# Mutating a nanobody against a Gordonia DUF1851 protein

Target, a DUF1851 domain-containing protein from Gordonia sp. ABSL49_1: MKRLLQKFRCSSGISADASLRYDSPISVAENFGGLVLEGGLFRIYTRTESQAVGDIVAQSDRALASHVEIVGGDWLGRFWAWDTRALDDGGGVTFLDPGEGEFEVPGDLRDLFDKVLPDMGSEVLELDLYNEWRVHTGTKLDWMSCASMIVPFELGGELVVSNLELTDLSVHWGLASQISQQLRQVDPGASVRFSIGEADS

Starting nanobody: DVQLQASGGGSVQAGGSLRLSCVASQNNFDFRSPGWYRQVPGSQRERVALILNDLPMYAGSVEGRFTISRDNAKNSIYLQMNNLKPEDSAVYYCRAYVERSYWGQGTQVTVSS

Here is the predicted structure of the unmutated complex.
């Protein structure tokens, strides 16, 4: 955990011992829960917070929620979880986005906090855009809210400040997941902005 | 206007390999979040792989068998598919984000048992 805490400014009220265990969802939550990076870029959840955001996921996808333990969330309303039924031996790190879906991330929870976030977190979490967005909006971000795209990627939206709005996390998840599900069912011929495998007749 | 041209599909037997390519029509593309998706007729389109900036990520069904990569110098995105199964048969679509999302036209992959 030391590299993560050196890479990013931590603004939580907890005094985390970087030598504590973080190799399981329970140990992450118990030892580092409530840790906030860059004033809201990324939060490590307590057990209570993890359960609350798990309930948000369950409102949109109960099957997915039943096999993940969410360990953290970012300012874009995306979750980073431990999937207990991943294809490799007994679990894996999973990235959860209501628009993009769920993906397995290479490595375990230690790799997430020691390698992925310290080495790639500025780009993966869009740190420069996050800082620009906070300055432009003057918005205070709490753990139950996020920056949501006004026009999602699937509809041709851009990831820029003018296309981001402060949104309740549960509203973001509910709306984005329903839009994504409907777009996967819609005839591609209605997508003037999309060139996906469209066989024009 | 950027167009993505997908290619590399075909028919293989189970256990075989294919490499899909997706080439942008314009030079100097800096792909931010390239991805591969697939669709079986009559089913919803499903995610296969995504590079979130520099972090490759995979659907659980293909993890360990498929590798997504990007070559910005060639304006290309690739999907290396190993140990193919009949369940992998689908039309495969690439998607790239630059200033907005762009989609390829799809390439058919057929895996026979």
């Amino acid at each position: 955990m030391k590299r993560l805490l050196q890479k990013f400014r931590c603004s939580s009220g907890i005094s985390a011992d970087a030598s504590l265990r973080y190799d399981s969802p329970i140990s992450v939550a118990e030892n580092f829960g409530g840790l906030v990076l860059e004033g809201g870029l990324f939060r490590i959840y307590t057990r209570t917070e993890s359960q609350a955001v798990g309930d948000i996921v369950a409102q949109s996808d109960r099957a997915l929620a039943s096999h993940v333990e969410i360990v953290g969330g970012d300012w874009l309303g995306r979750f980073w979880a431990w999937d207990t039924r991943a294809l490799d031996d007994g679990g894996g790190v999973t990235f959860l986005d209501p628009g993009e879906g769920e993906f397995e991330v290479p490595g375990d929870l230690r790799d997430l906090f020691d390698k992925v976030l310290p080495d790639m977190g500025s780009e993966v979490l869009e740190l420069d855009l996050y800082n620009e967005w906070r300055v432009h909006t003057g918005t205070k971000l709490d753990w139950m809210s996020c920056a949501s795209m006004i026009v999602p990627f699937e509809l041709g939206g851009e990831l820029v400040v003018s296309n981001l709005e402060l949104t309740d996390l549960s509203v973001h998840w509910g709306l984005a997941s329903q839009i994504s599900q409907q777009l996967r069912q819609v005839d591609p011929g209605a997508s003037v902005r999309f060139s996906i495998g469209e066989a024009d007749s | 206007d950027v167009q993505l041209q997908a290619s590399g599909g075909g028919s293989v037997q189970a256990g075989g390999s294919l490499r899909l390519s997706c080439v942008a029509s314009q030079n100097n593309f800096d792909f931010r979040s390239p991805g591969w998706y697939r669709q079986v007729p009559g089913s919803q389109r499903e995610r296969v792989a995504l590079i979130l900036n520099d972090l490759p990520m995979y659907a659980g069904s293909v993890e360990g068998r498929f590798t997504i990569s990007r070559d910005n110098a060639k304006n290309s995105i690739y999907l290396q598919m190993n140990n193919l199964k009949p369940e992998d048969s689908a039309v495969y679509y690439c998607r790239a984000y630059v200033e907005r999302s762009y989609w390829g036209q799809g390439t058919q992959v057929t895996v026979s048992s």

The site combined a hydrophobic patch (target Trp80, Phe95, Phe103, Val105, Val116, Met120, Val124), several glutamates and a loop spanning Phe153 to Val160. The binder's CDR2 covered the patch, and CDR3 met the loop. Numbering is sequential along each chain. All structures and binding outcomes were computed rather than measured.

## 1. Position 97

The first design put valine in place of CDR3 Tyr97, which touched target Phe153, Glu158 and Leu159. Predicted affinity rose, making this the working design. Val97 retained only Phe153, suggesting that a compact hydrophobic group sufficed.

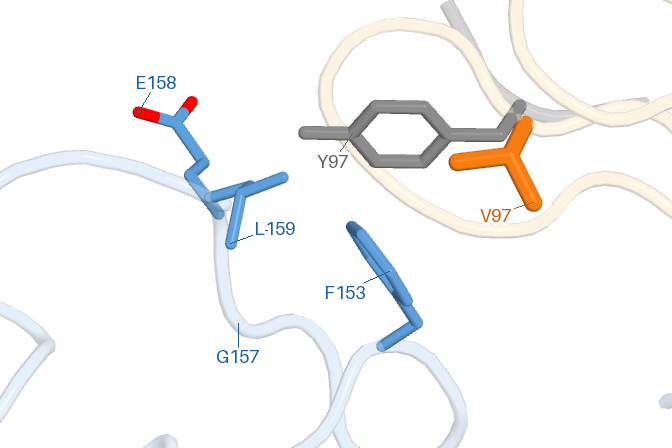
Tyr97 to valine near target Phe153 and Leu159, with the old side chain gray, the new orange and the target blue. In every panel, a dashed line is a polar contact in that particular model; only those that persist from model to model count as bonds in the text.

## 2. Position 99

Threonine went in place of CDR3 Glu99, which lay against target Glu158. The mutation was predicted to be deleterious and was dropped. Thr99 kept that contact, leaving the decline unexplained.

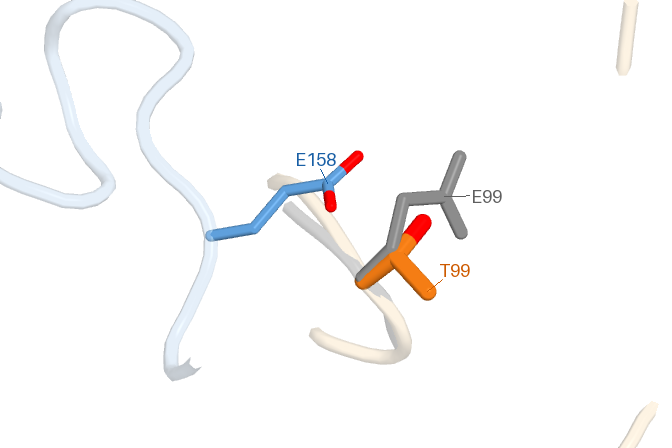
Glu99 to threonine beside target Glu158.

## 3. Positions 50, 52, 58 and 95

Tyrosine went in place of Leu50, tryptophan of Leu52, valine of Tyr58 and asparagine of Arg95. The leucines touched the patch, Tyr58 paired backbones with target Glu104, and Arg95 formed salt bridges with target Glu100 and Glu154. Predicted affinity fell sharply. No reliable complex emerged, perhaps through crowding or lost charge pairing.

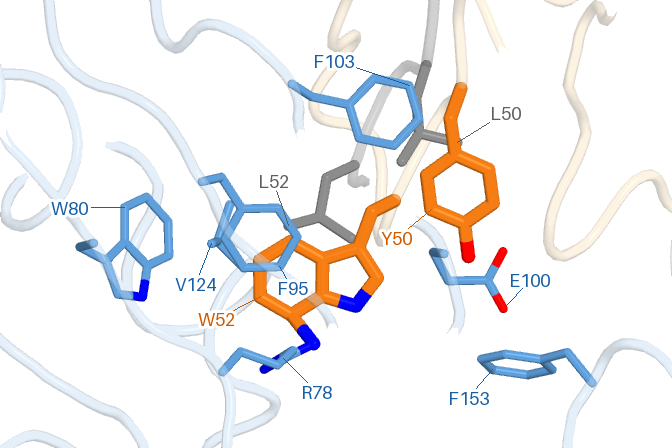
Leu52 to tryptophan and Leu50 to tyrosine near target Phe95 and Phe103.

## 4. Positions 58 and 101

This design had phenylalanine in place of Tyr58, the backbone partner of target Glu104, and proline in place of Ser101, which touched target Phe153. The pair was predicted to be neutral and was not adopted. Both contacts survived, and the tyrosine hydroxyl appeared dispensable.

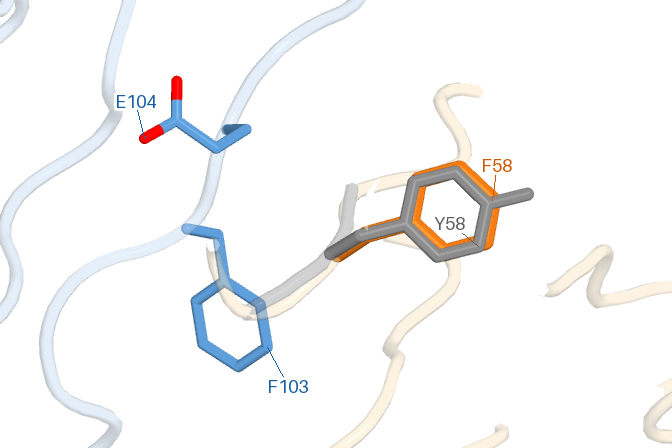
Tyr58 to phenylalanine beside target Phe103 and Glu104.

## 5. Positions 52, 53, 55 and 100

Valine stood in place of Leu52, phenylalanine of both Asn53 and Leu55, and serine of Arg100. The leucines rested on the patch, Asn53 hydrogen-bonded to target Glu123, and Arg100 touched target Gly156. Predicted affinity fell steeply. The binder's placement became uncertain, possibly because the reshaped CDR2 no longer fitted.

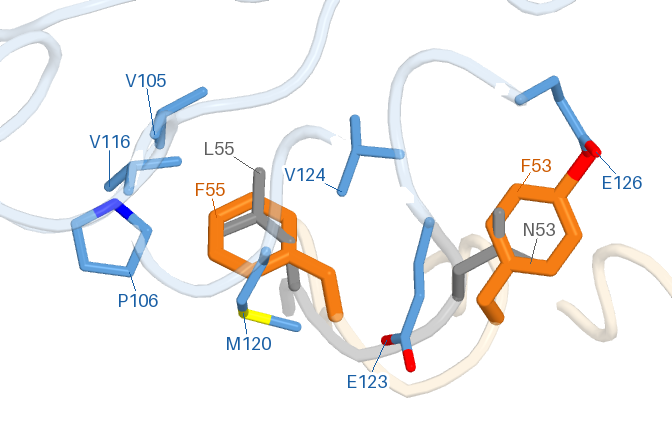
Leu55 and Asn53 to phenylalanine near target Met120 and Glu123.

## 6. Positions 50, 55, 58 and 95

Valine went in place of the patch contacts Leu50 and Leu55, isoleucine of the backbone-paired Tyr58, and asparagine of the salt-bridging Arg95. The set was predicted to be strongly deleterious. No dependable arrangement was found; shorter side chains and lost charge may both have contributed.

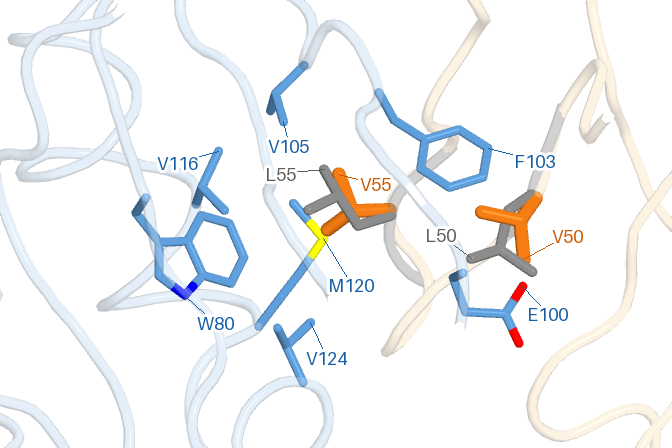
Leu55 and Leu50 to valine, overlaid on the earlier pose near target Trp80 and Phe103.

## 7. Positions 28, 53, 99 and 100

This design carried valine in place of Asn28, glycine of Asn53, threonine of Glu99 and lysine of Arg100. Asn28 had no steady partner; the others touched target Glu123, Glu158 and Gly156, respectively. Predicted affinity rose, and this became the working design.

Gly53 only grazed target Glu123. Thr99 hydrogen-bonded to target Glu158, touched Val160 and paired backbones with Leu159. Lys100 also met target Glu158, and binder Arg32 gained a bond to the target Leu159 backbone. A closer grip on this loop may explain the gain, but threonine alone had lowered predicted affinity, and no single mutation could be credited.

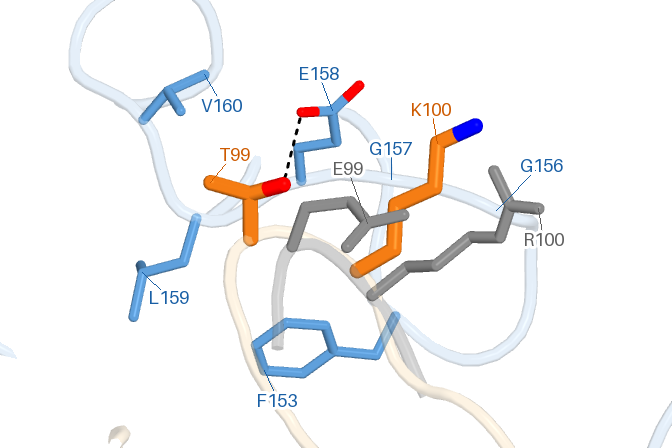
Glu99 to threonine and Arg100 to lysine near target Glu158, Leu159 and Val160.

## 8. Position 98

Leucine was put in place of CDR3 Val98, which had no regular target contact. Predicted affinity held steady, and valine was retained. Leu98 likewise found no partner, probably explaining the indifference.

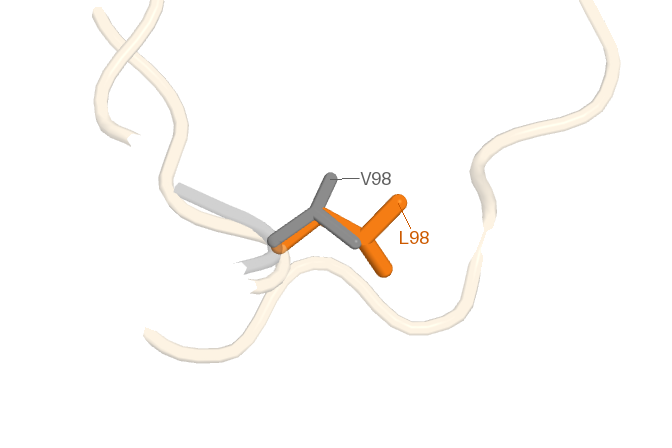
Val98 to leucine, with no target residue close enough to draw.

## 9. Positions 58 and 101

Phenylalanine in place of Tyr58, which bonded to target Glu104, accompanied aspartate in place of Ser101, which touched target Phe153. Predicted affinity fell markedly. Both contacts persisted, but Asp101 lay near target Glu154, and binder Thr99 lost its hydrogen bond to target Glu158. Since Phe58 had been tolerated earlier, charge repulsion was the likelier cause.

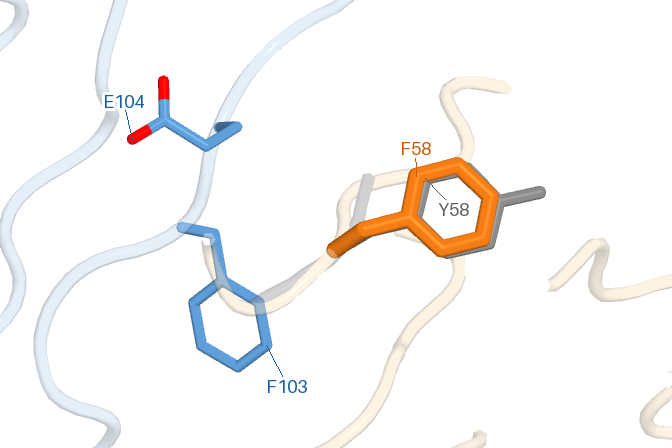
Tyr58 to phenylalanine near target Phe103 and Glu104.

## 10. Positions 55, 57, 95 and 100

Isoleucine went in place of Leu55, arginine of Met57, and asparagine of both Arg95 and Lys100. The first two lay on the patch; the others met target Glu100 and Glu158. The combination was predicted to be highly deleterious. The binder shifted, with Ile55 on target Arg184, Arg57 on target Leu183 and both asparagines unpartnered. The patch may have rejected arginine's charge, though no mutation was isolated.

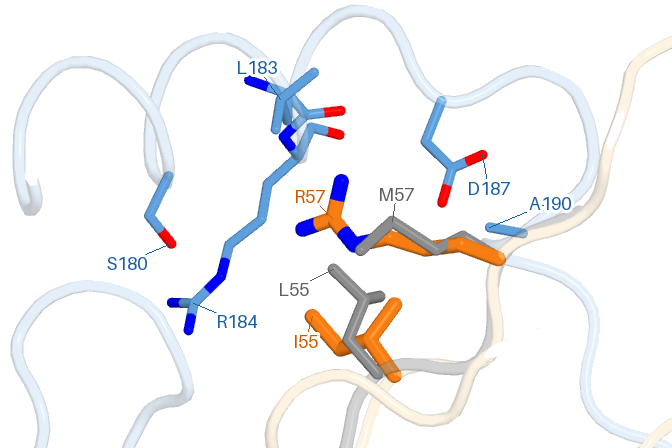
Met57 to arginine and Leu55 to isoleucine near target Leu183 and Arg184, with the old binder overlaid on the new pose.

## 11. Positions 32 and 50

Lysine stood in place of CDR1 Arg32, which engaged target Glu126 and Leu159, and tryptophan in place of Leu50, which touched target Phe103. A large fall in affinity was predicted. Lys32 kept the Glu126 salt bridge but lost Leu159, while Trp50 additionally reached target Phe95 and Glu100. Either the lost contact or the added bulk could have been responsible.

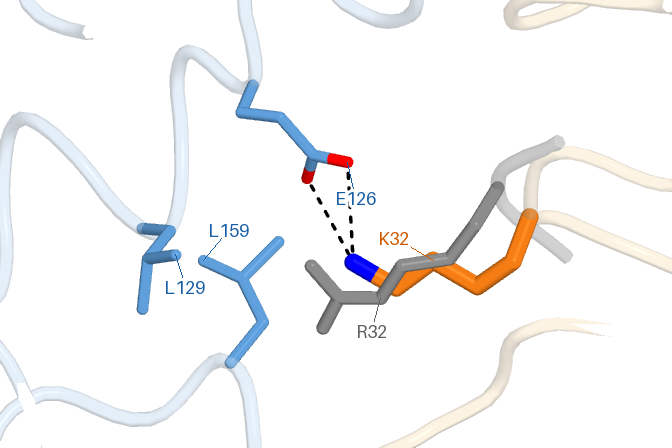
Arg32 to lysine near target Glu126 and Leu159.

## 12. Positions 55 and 99

Glutamine went in place of Leu55, which spanned the patch, and alanine in place of Thr99, which held target Glu158 to Val160. Predicted affinity fell heavily. No credible complex resulted, plausibly because a polar amide faced hydrophobic residues while alanine lacked threonine's hydroxyl.

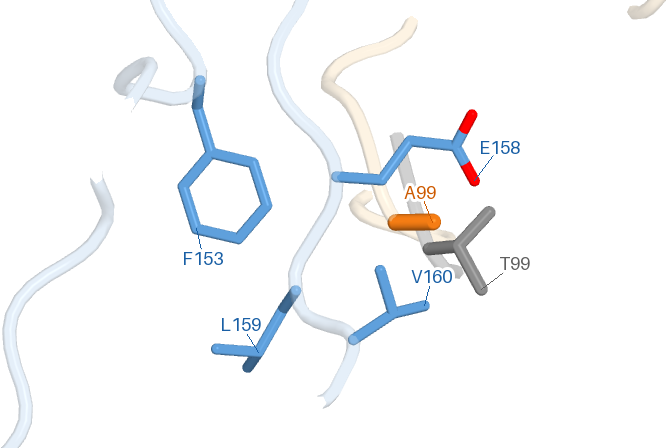
Thr99 to alanine, overlaid on the earlier pose near target Glu158 and Val160.

## 13. Positions 50, 52, 58 and 97

This design had valine in place of Leu50, methionine of Leu52, leucine of Tyr58 and phenylalanine of Val97. The leucines touched the patch, Tyr58 target Glu104, and Val97 target Phe153. The mutations were predicted to be severely deleterious. The model gave no trustworthy placement, suggesting that hydrophobicity without matching shape was insufficient.

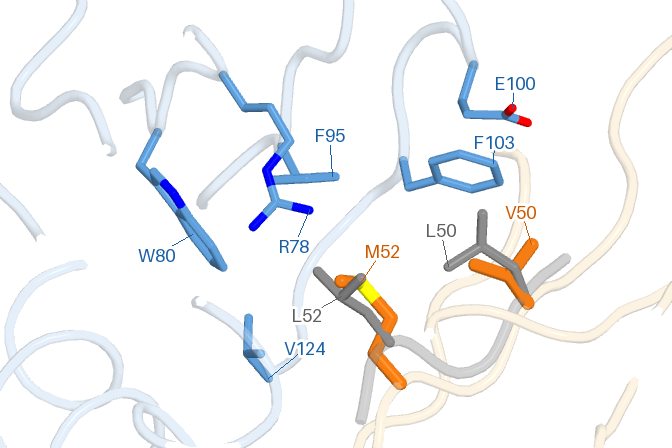
Leu52 to methionine and Leu50 to valine near target Phe95 and Phe103.

## 14. Position 32

Threonine alone went in place of Arg32, which salt-bridged to target Glu126 and hydrogen-bonded to the Leu159 backbone. Predicted affinity fell sharply. Thr32 made no lasting contact, and binder Thr99 lost its hydrogen bond to target Glu158. Arginine's length and charge apparently mattered here.

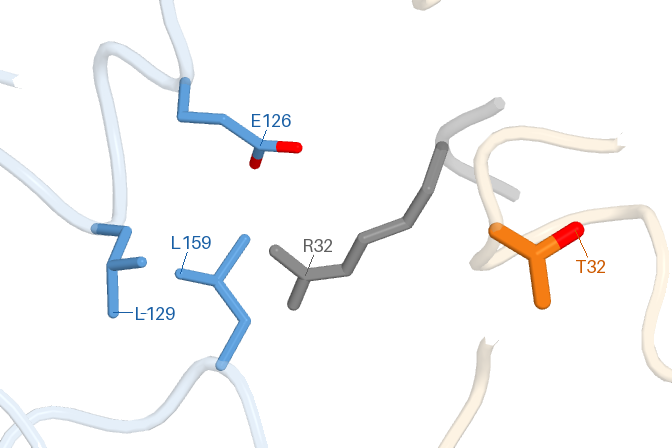
Arg32 to threonine near target Glu126 and Leu159.

## 15. Positions 32, 52, 56 and 97

Lysine stood in place of Arg32, proline of Leu52, asparagine of Pro56 and isoleucine of Val97. Arg32 held target Glu126 and Leu159, Leu52 touched the patch, Pro56 brushed target Pro106, and Val97 met target Phe153. The set was predicted to be strongly deleterious. Lys32 lacked the hydrogen bond to target Leu159, and Pro52 kept target Val124 but lost Trp80 and Phe95. Either loss may have contributed.

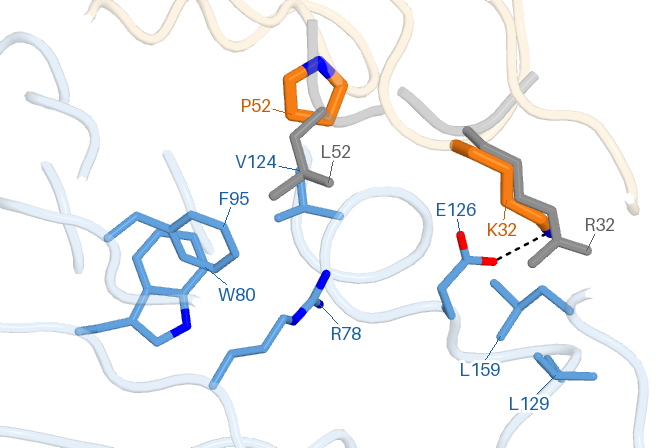
Arg32 to lysine and Leu52 to proline near target Glu126, Leu159 and Val124.

## 16. Positions 34 and 54

Serine went in place of CDR1 Pro34, which had no steady partner, and glycine in place of CDR2 Asp54, which skimmed target Met120. The pair was predicted to be beneficial and entered the working design. Neither residue gained contacts, although framework Arg45 bonded to the target Leu183 backbone. Greater flexibility or removal of an acid near an acidic surface might have helped.

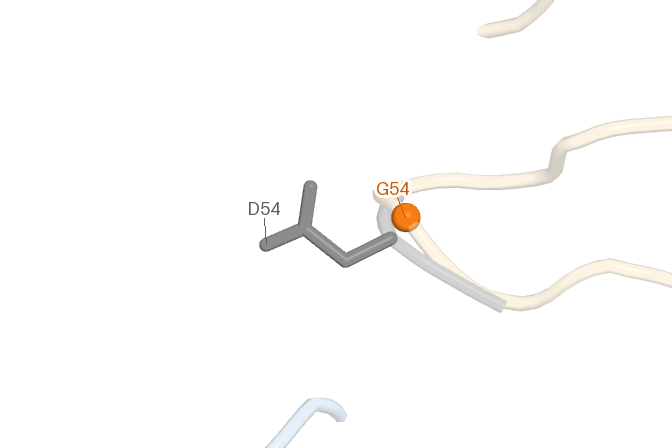
Asp54 to glycine, with no target residue close enough to draw.

## 17. Positions 50, 52, 53 and 55

Isoleucine went in place of Leu50, tyrosine of both Leu52 and Leu55, and alanine of Gly53. The leucines covered the patch, and Gly53 lightly touched its edge. Predicted affinity fell steeply. Tyr52 hydrogen-bonded to target Arg78, but Tyr55 lost target Trp80, Val105 and Val124, and binder Met57 lost target Phe95. The larger rings probably disturbed the fit.

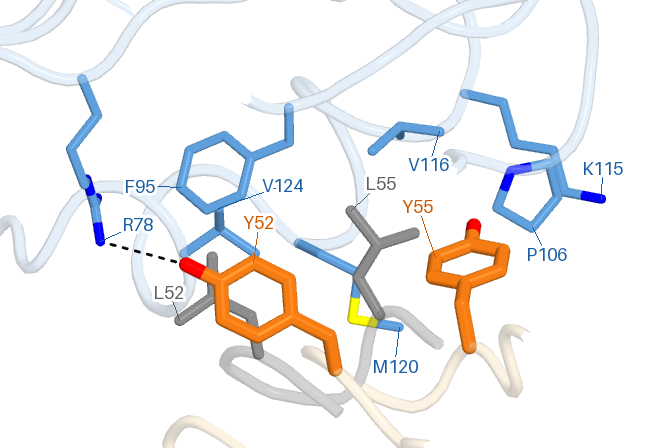
Leu55 and Leu52 to tyrosine near target Arg78, Phe95 and Met120.

## What the predictions favored

Design 16 was best overall, with predicted affinity far above the start and a confidently modelled interface. It carried Val28, Ser34, Gly53, Gly54, Val97, Thr99 and Lys100.

Final sequence: DVQLQASGGGSVQAGGSLRLSCVASQNVFDFRSSGWYRQVPGSQRERVALILGGLPMYAGSVEGRFTISRDNAKNSIYLQMNNLKPEDSAVYYCRAVVTKSYWGQGTQVTVSS

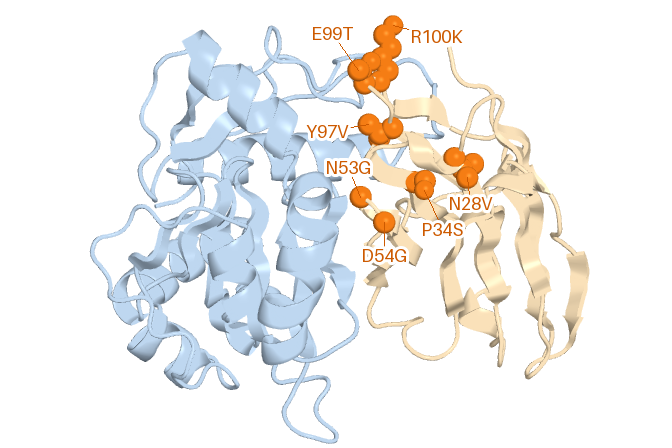
The final complex, with the target pale blue, the binder pale orange and mutated side chains as orange spheres.

The predictions favored binder Leu50, Leu52, Leu55 and Met57 on the hydrophobic patch, although these were only changed alongside other mutations. They also favored Arg32 linking target Glu126 and Leu159, Arg95 opposite target Glu100, and compact Val97 against target Phe153. Thr99 suited the target loop only in combination. Binder position 58 bonded through its backbone and tolerated tyrosine or phenylalanine, while framework Gln44 and Arg45 held the region around target Arg184.

The results argued against a short, uncharged residue at binder position 32 and, less conclusively, against lysine there, an acid at 101, loss of Arg95's charge, and bulky, shortened or polar replacements for the CDR2 leucines.